The patch of Protein Ves covered by this binder is made of strands and the loops between them, with a short stretch of helix at one edge. The binder is a 65-residue miniprotein with three helices.

Target sequence: MEYFDMRKMSVNLWRNAAGETREICTFPPAKRDFYWRASIASIAANGEFSLFPGMERIVTLLEGGEMLLESADRFNHTLKPFQPFAFAADQVVKAKLTAGQMSMDFNIMTRLDVCKAKVRIAERTFTTFGSRGGVVFVINGAWQLGDKLLTTDQGACWFDGRHTLRLLQPQGKLLFSEINWLAGHSPDQVQ

Starting binder: PTDQREIAAAVRELTDKYGWGVFRRVFRELQAVNAKGVEEGASSEEVAERFREVMARAYEEAAEQ

Co-folded model of the target and the binder:
């Protein structure tokens, strides 16, 4: 279990200065050739997503302006709040914003044929399945995870175990990304 | 677009110097300005001027700390 707080995270600038990325975690930890990676991007200008051959990327708009995602002749998609959108990360994808808008989005990348992610917004207490990876990010409300209290812009990631996210107040939103291993793979075999 | 790149650079500079808390405040203020401009039917020029006001205030407040 690794807890994170956006206030304490390192920043990676995009090549053309359109945005910034804050890495939440990778699996394996701190490895360039990861099987999956979670991050939050802040985008303030038109730009392009970095290429990651062999990966799938799921982008979820958390807050701010809607983004138009374009990939030449493959797709033209408007990214709306809390609606995950998946694409193969081996293609050039342009992000376009209305002038003067900014957006904040969650990214999860998974290596094809090794693992697969699902992303959803939770508004109630839930318990995860074991033998799966997970990432949670608090959008609002107070959420209890074990003995830790998580509030806005805080979260956690894990690589295995059963975890309960308990909503302590009548209202709250939390992004949950579950990472499931595909046949013939497991977290114990990845070292 | 020049205005988009200028705003992005200013927000990045503030964030690099003053951290996530300043970014979060500026981010939300810019969103509020945009949302109000849409509600009022404000022109792009009016919204851009309001953005500049947010940025100017953010620099002043950050410099006082």
């Amino acid at each position: 279990m690794e807890y994170f707080d956006m206030r304490k995270m390192s920043v990676n600038l995009w090549r053309n200065a359109a945005g910034e990325t804050r890495e939440i975690c990778t699996f394996p930890p701190a490895k360039r050739d990861f099987y999956w990676r979670a991050s939050i991007a802040s985008i303030a200008a038109n730009g392009e997503f970095s290429l990651f051959p062999g990966m799938e990327r799921i982008v979820t708009l958390l807050e701010g302006g809607e983004m138009l995602l374009e990939s030449a002749d493959r797709f033209n998609h408007t990214l709306k709040p809390f609606q995950p959108f998946a694409f193969a990360a081996d293609q050039v994808v342009k992000a376009k914003l209305t002038a003067g808008q900014m957006s904040m989005d969650f990214n999860i990348m998974t290596r094809l044929d090794v693992c697969k992610a699902k992303v959803r917004i939770a508004e109630r207490t839930f318990t995860t399945f074991g033998s799966r990876g997970g990432v949670v990010f608090v959008i609002n409300g107070a959420w209890q995870l074990g003995d830790k209290l998580l509030t806005t812009d805080q979260g956690a990631c894990w690589f295995d175990g059963r975890h309960t996210l308990r909503l302590l107040q009548p209202q709250g939103k939390l992004l949950f990304s579950e990472i499931n291993w595909l046949a013939g793979h497991s977290p114990d075999q990845v070292q | 677009p020049t205005d988009q790149r200028e705003i992005a650079a200013a927000v990045r500079e503030l964030t690099d110097k003053y951290g996530w808390g300043v970014f979060r405040r500026v981010f939300r203020e810019l969103q509020a300005v945009n949302a109000k401009g849409v509600e009022e039917g404000a022109s792009s020029e009016e919204v851009a001027e309001r953005f500049r006001e947010v940025m100017a205030r953010a620099y002043e407040e950050a410099a006082e700390q």

Computation decides whether each change helps, harms or preserves binding, and the structures too are modelled rather than measured. Each mutant is compared with the parent sequence, meaning the best design so far, and all mutations are in the binder.

What does p.Arg5Asn do in the first helix? It is predicted to weaken binding. Arg5 has no steady contact with the target in the parent, yet the mutant cannot be placed reliably, so the contacts leave this result unexplained.

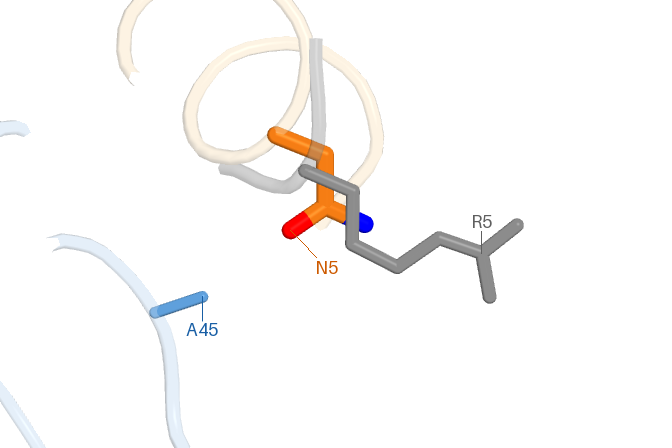
The p.Arg5Asn site near target Ala45, with the old side chain in gray, the new one in orange and the target in blue. Here and below, any dashes link polar atoms that lie close in one sampled model; a bond that most other predictions lack is treated as absent in the text.

How does p.Phe27Trp/p.Gln31Asn fare in the second helix? It ranks worse. In the parent, Phe27 lies against the target's Glu63, Met102, Ser103 and Met104, and Gln31 meets its Gly64. The mutant's position is uncertain. Tryptophan may be too bulky here, but this pair alone cannot assign blame.

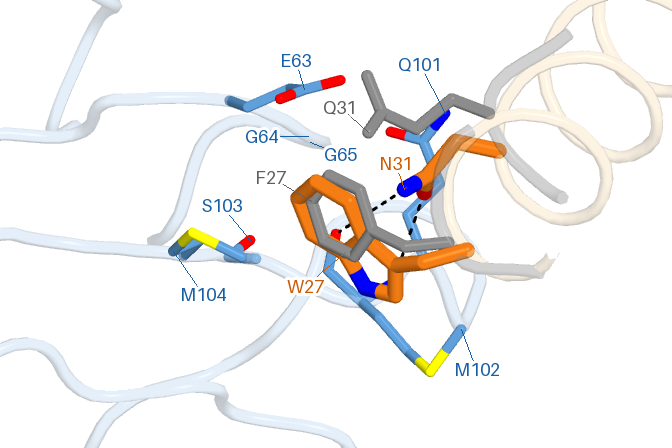
The p.Phe27Trp/p.Gln31Asn sites, with target Glu63, Gly64 and Gln101 to Met104.

What about p.Gln31His/p.Asn34Ser? Predicted binding is about the same, and the parent stays. Histidine keeps the contact with target Gly64, while serine still rests against target Gln101 and adds a hydrogen bond to it, to no evident benefit.

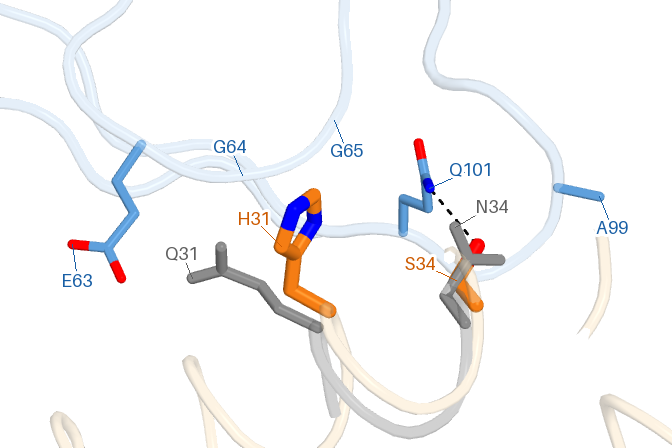
The p.Gln31His/p.Asn34Ser sites, with target Gly64, Ala99 and Gln101.

What happens with p.Phe23Leu, also in the second helix? The mutant scores below the parent. Phe23 sits against the target's Ser42 and Met102, whereas the leucine version finds no dependable placement. Leucine is also hydrophobic, so the size or flatness of the ring may matter.

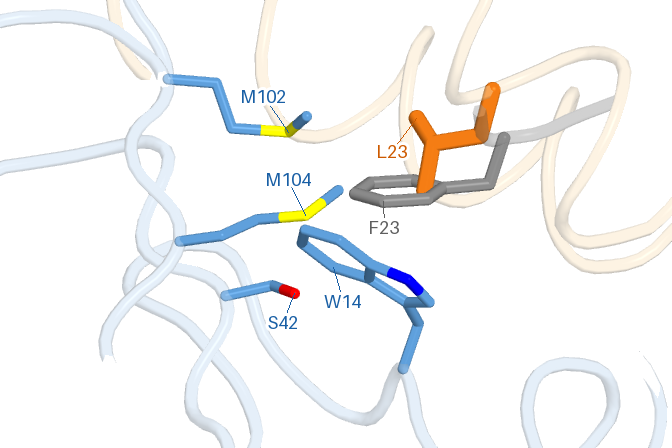
The p.Phe23Leu site, with target Trp14, Ser42, Met102 and Met104.

And p.Arg12Phe, back in the first helix? It is predicted to strengthen binding and becomes the parent sequence. Arginine touches target Leu13 and hydrogen bonds to the backbone of Ala17. Phenylalanine gives up that bond but spreads across the target's Leu13, Ala18, Gly19, Glu20, Ser42 and Ala44, where several small residues probably leave room for a ring. Binder Asp16 also no longer sits close to the like charge of target Glu20.

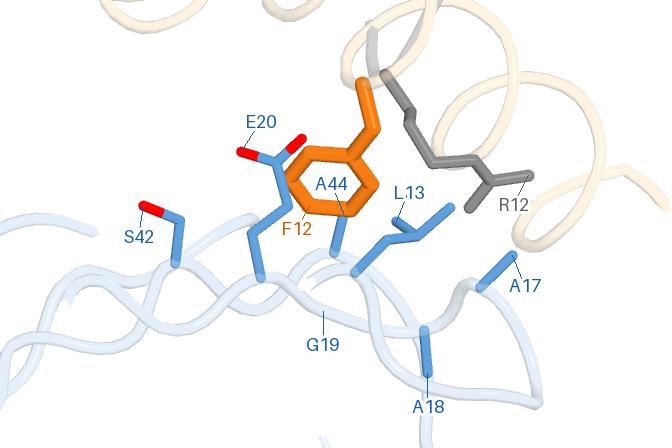
The p.Arg12Phe site, with target Leu13, Ala17 to Glu20, Ser42 and Ala44.

What does p.Gln31Asn do by itself? It ranks better and is carried forward. In this parent, glutamine only grazes the target's Glu63 and Gly64. Asparagine, one carbon shorter, settles against target Gln101 and Met102, hydrogen bonding to the Met102 backbone and, through its own backbone, to Gln101. The shorter amide seems well matched to this loop. That casts suspicion on Trp27 in the earlier pair, although the parent has since changed.

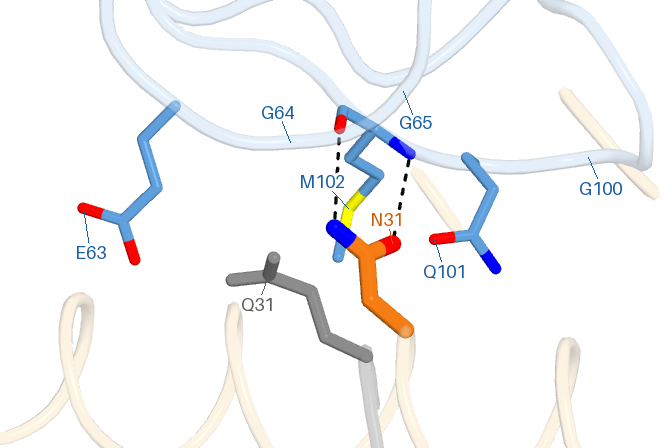
The p.Gln31Asn site, with target Glu63, Gly64, Gln101 and Met102.

How does the second helix take p.Trp20Asp? Predicted binding is far weaker. Trp20 touches the target's Met6, Arg7, Arg22, Met104 and Asp153, and hydrogen bonds to the last. Aspartate keeps the Arg7 contact and forms a salt bridge with Arg22, but the charge pair apparently cannot replace the surface a large ring covers.

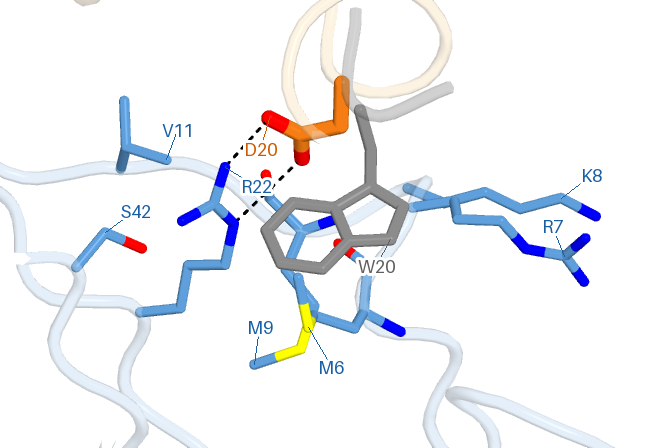
The p.Trp20Asp site, with target Met6, Arg7 and Arg22.

What comes of p.Ala35Arg/p.Phe51Lys, in the second and third helices? The mutant scores above the parent and replaces it. The mutated residues offer little explanation: position 35 only brushes target Gln101 before and after, and position 51 has no steady contact either way. Elsewhere, binder Phe23 and Phe27 gain contact with target Met104, so the effect may be indirect, and neither mutation can claim it alone.

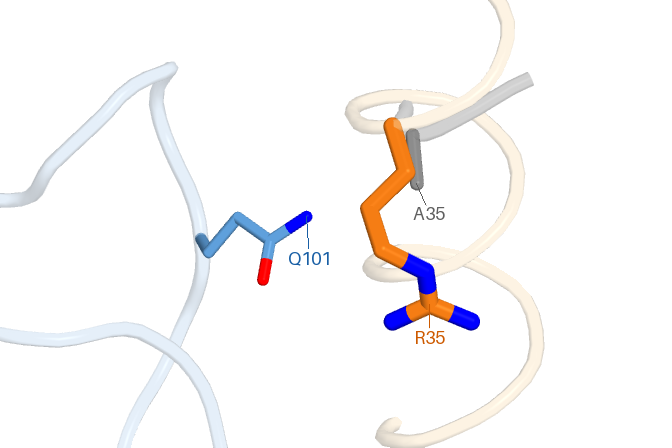
The p.Ala35Arg site, with target Gln101.

Does p.Trp20Phe change anything? Predicted binding is essentially unchanged, and tryptophan is kept. Phenylalanine touches the same target residues but cannot hydrogen bond to Asp153. Aromatic coverage therefore seems to count for more than that bond.

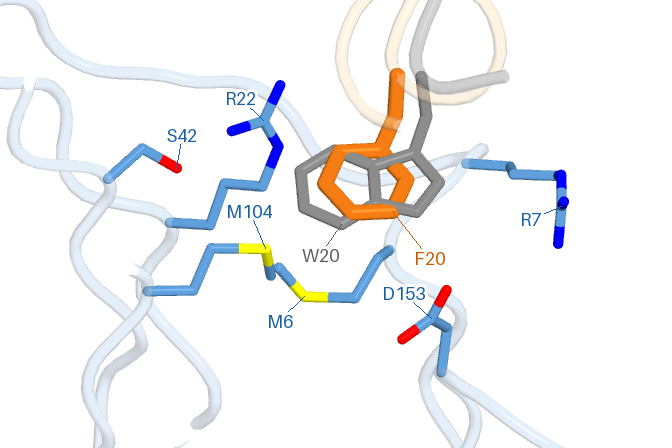
The p.Trp20Phe site, with target Met6, Arg7, Arg22, Met104 and Asp153.

Where does p.Arg28Leu/p.Asn31Glu land? It ranks far worse. Leucine cannot keep Arg28's salt bridge with target Glu63. Glutamate trades Asn31's hold on target Gln101 and Met102 for a hydrogen bond to the Gly64 backbone. Binder residues 23, 24 and 27 also lose contact with target Met104. Either mutation, or both, could be responsible.

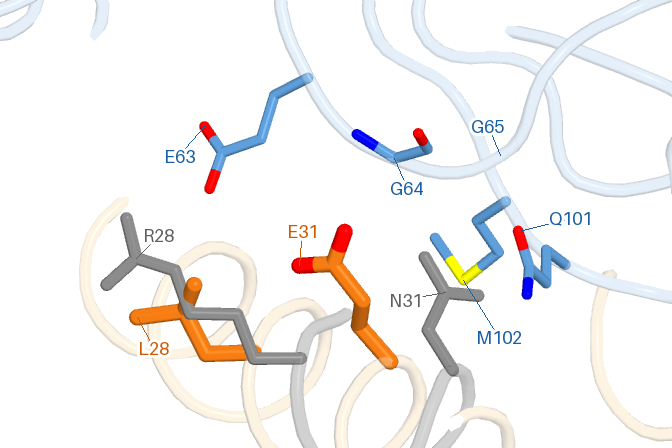
The p.Arg28Leu/p.Asn31Glu sites, with target Glu63, Gly64, Gln101 and Met102.

What is the effect of p.Trp20Ala? It is predicted to diminish binding. Of tryptophan's target partners, alanine reaches only Arg7, which again suggests that this site needs a large ring. The drop is smaller than with aspartate, perhaps because alanine suits a helix and brings no charge to a partly hydrophobic patch.

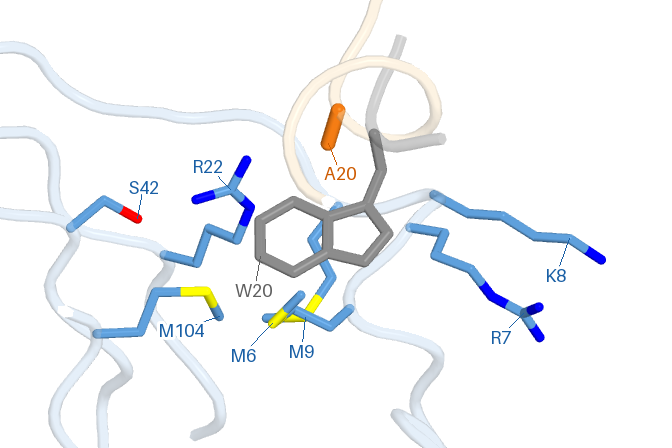
The p.Trp20Ala site, with target Met6, Arg7, Arg22 and Met104.

What of p.Ala8Val in the first helix? It scores below the parent. Valine touches target Ala44 just as alanine does, but binder Gln4 loses its contact with target Ala45 and its hydrogen bond to the Asn46 backbone. Binder Val11 also leaves target Met102. The branched side chain may be propping the helix away from the surface.

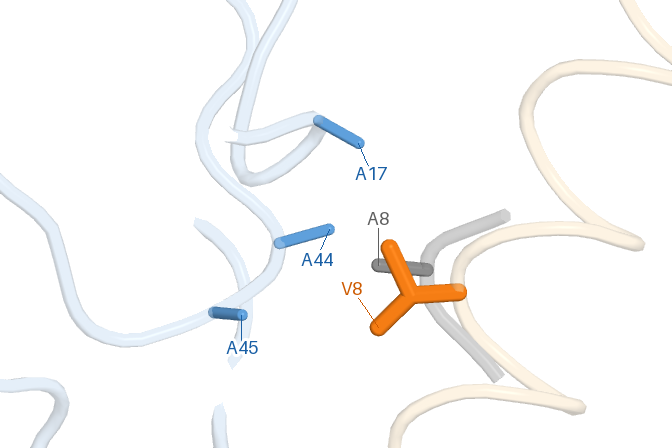
The p.Ala8Val site, with target Ala17, Ala44 and Ala45.

How does p.Phe23Lys compare? It is predicted to weaken binding sharply. Phe23 here rests on the target's Ser42 and Met104. Lysine hydrogen bonds to Ser42 and forms a salt bridge with target Glu20, but also approaches the positive charge of target Arg22. Binder residues 23, 24 and 27 all lose Met104. As with leucine, the missing ring is a plausible cause, perhaps compounded by repulsion.

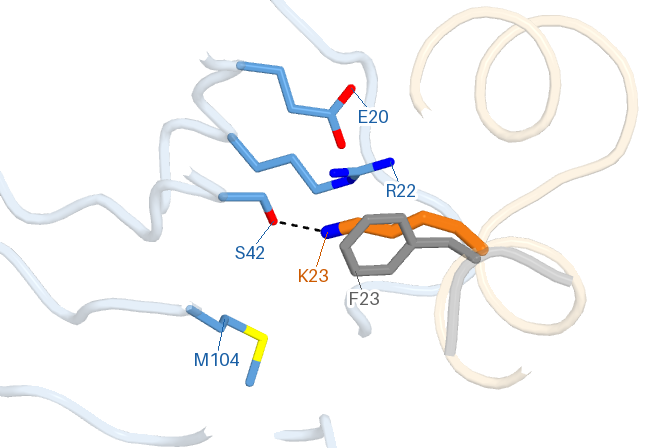
The p.Phe23Lys site, with target Glu20, Arg22, Ser42 and Met104.

What follows from p.Phe12Arg/p.Asn31Arg? The mutant ranks far worse and cannot be positioned with confidence. It removes both the ring lying between target Leu13 and Ala44 and the amide bonded to target Met102. Each improved the ranking when introduced alone, so both losses probably contribute.

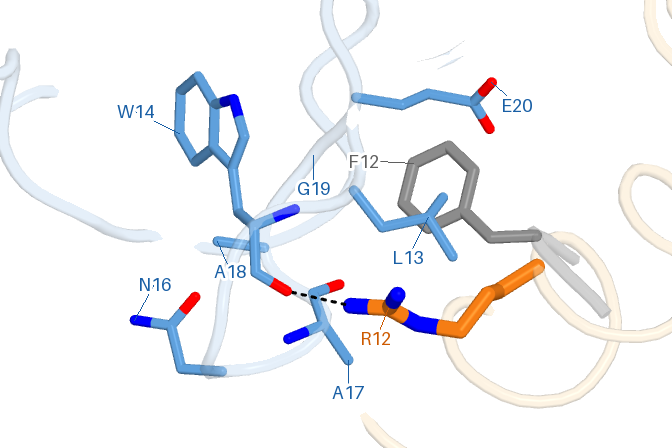
The p.Phe12Arg site, with target Leu13 and Asn16 to Glu20.

And p.Trp20His/p.Arg24Leu? Predicted binding is much weaker. Histidine, smaller and more polar, leaves tryptophan's site for the target's Ser10 and Val11. Leucine touches target Met6 and Met104 but cannot make Arg24's salt bridges with Glu63 and Asp153. Contacts along the binder's first helix change too, suggesting a shift of the whole binder that cannot be pinned on one mutation.

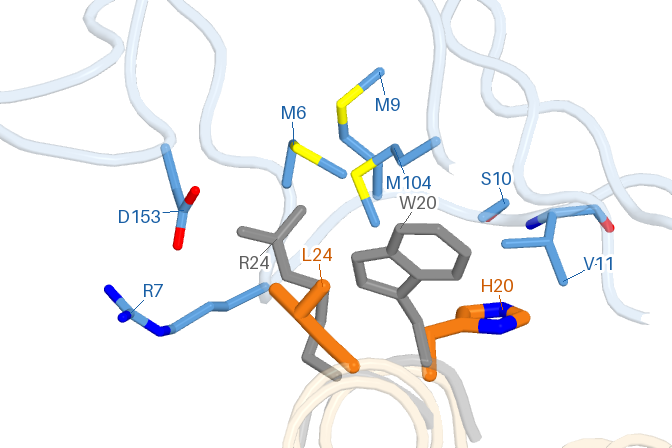
The p.Trp20His/p.Arg24Leu sites, with the old binder laid onto the new pose, and target Met6, Ser10, Val11, Met104 and Asp153.

How does p.Leu30Val/p.Asn31Asp do in the second helix? It scores far below the parent. Valine keeps leucine's contact with target Met102, but aspartate loses asparagine's hydrogen bonds and only skims the target's Gly64, Gly65 and Gln101. Aspartate has nearly the same shape but lacks the amide's hydrogen bond donor, which may be the problem, though valine could contribute.

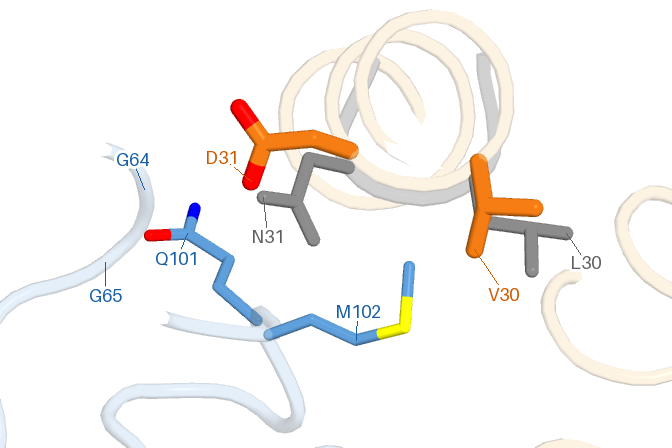
The p.Leu30Val/p.Asn31Asp sites, with target Gly64, Gly65, Gln101 and Met102.

What does p.Thr15Asp/p.Asn34Gln bring to the first two helices? It is predicted to boost binding and becomes the parent sequence. Thr15 hardly reaches the target's Glu20 and Arg22, while aspartate forms a salt bridge with Arg22, despite lying against the like-charged Glu20. The longer Gln34 keeps Asn34's contact with target Gly100, adds Gln101, and hydrogen bonds to the backbone of Ala99 instead of Gly100. Binder Arg35 also gains a hydrogen bond to target Gln101. The two mutations' shares cannot be separated.

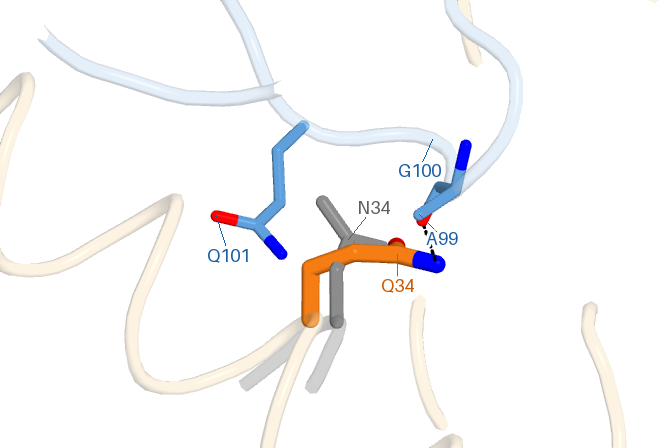
The p.Asn34Gln site, with target Ala99, Gly100 and Gln101.

What happens with p.Leu30Ile/p.Asn31Asp? It ranks worse. Isoleucine preserves the contact with target Met102, but Asp31 again loses the hydrogen bond to that residue's backbone, and binder Arg35 lets go of target Gln101. Aspartate is the common suspect in both mutants at positions 30 and 31, although each also introduces a beta-branched residue, which helices tend to disfavor.

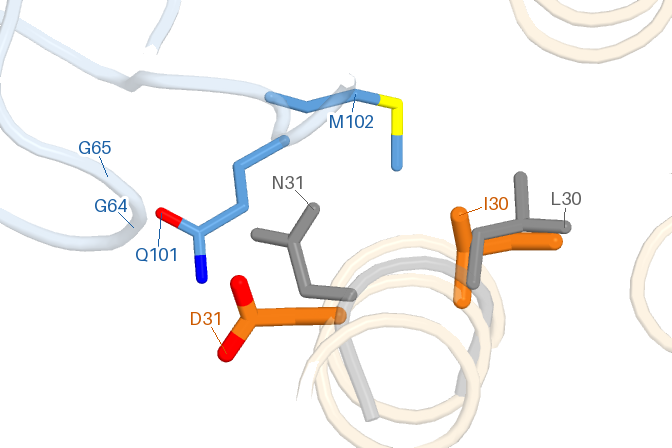
The p.Leu30Ile/p.Asn31Asp sites, with target Gly64, Gly65, Gln101 and Met102.

The best design overall carries p.Arg12Phe/p.Thr15Asp/p.Gln31Asn/p.Asn34Gln/p.Ala35Arg/p.Phe51Lys. It ranks far better than the starting binder, and its interface is predicted with confidence.

Final binder: PTDQREIAAAVFELDDKYGWGVFRRVFRELNAVQRKGVEEGASSEEVAERKREVMARAYEEAAEQ

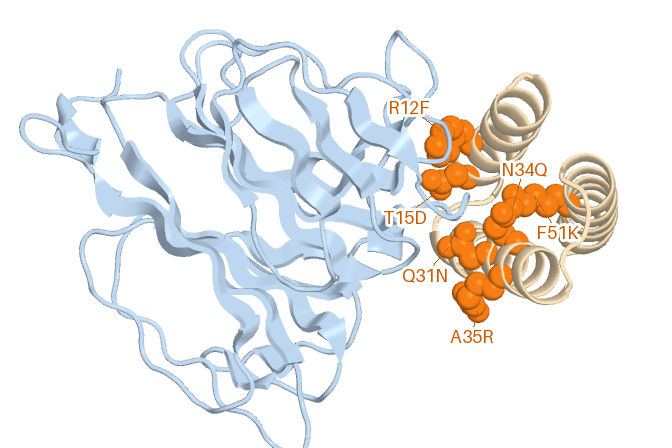
The whole final complex, with the target in pale blue, the binder in pale orange and the side chains that differ from the start as orange spheres.

For this target, the predictions favor aromatic rings along the binder's first two helices. Phe12 covers the surface around target Gly19 and Ala44, tryptophan or phenylalanine at position 20 reaches target Met6 and Met104, and Phe23 sits by target Ser42. Phe27 lies along target Met102 to Met104, though it is never varied alone.

Polar residues complete the modelled interface. The best supported is Asn31, a short neutral amide bonded to the backbone of target Met102. Arg5 is worth keeping too, and in the final model it hydrogen bonds to the backbones of target Asn16 and Asn46. With evidence only from paired mutations, the predictions also favor Arg24 and Arg28 facing the target's acidic Glu63 and Asp153, Asp15 beside its Arg22, and Gln34 and Arg35 along its Ala99 to Gln101 loop.

They argue against enlarging binder Ala8 to valine, against charged residues at position 31 (always tested with a second mutation), and against swapping the rings at positions 20 and 23 for small or charged side chains, even when the swap creates a salt bridge.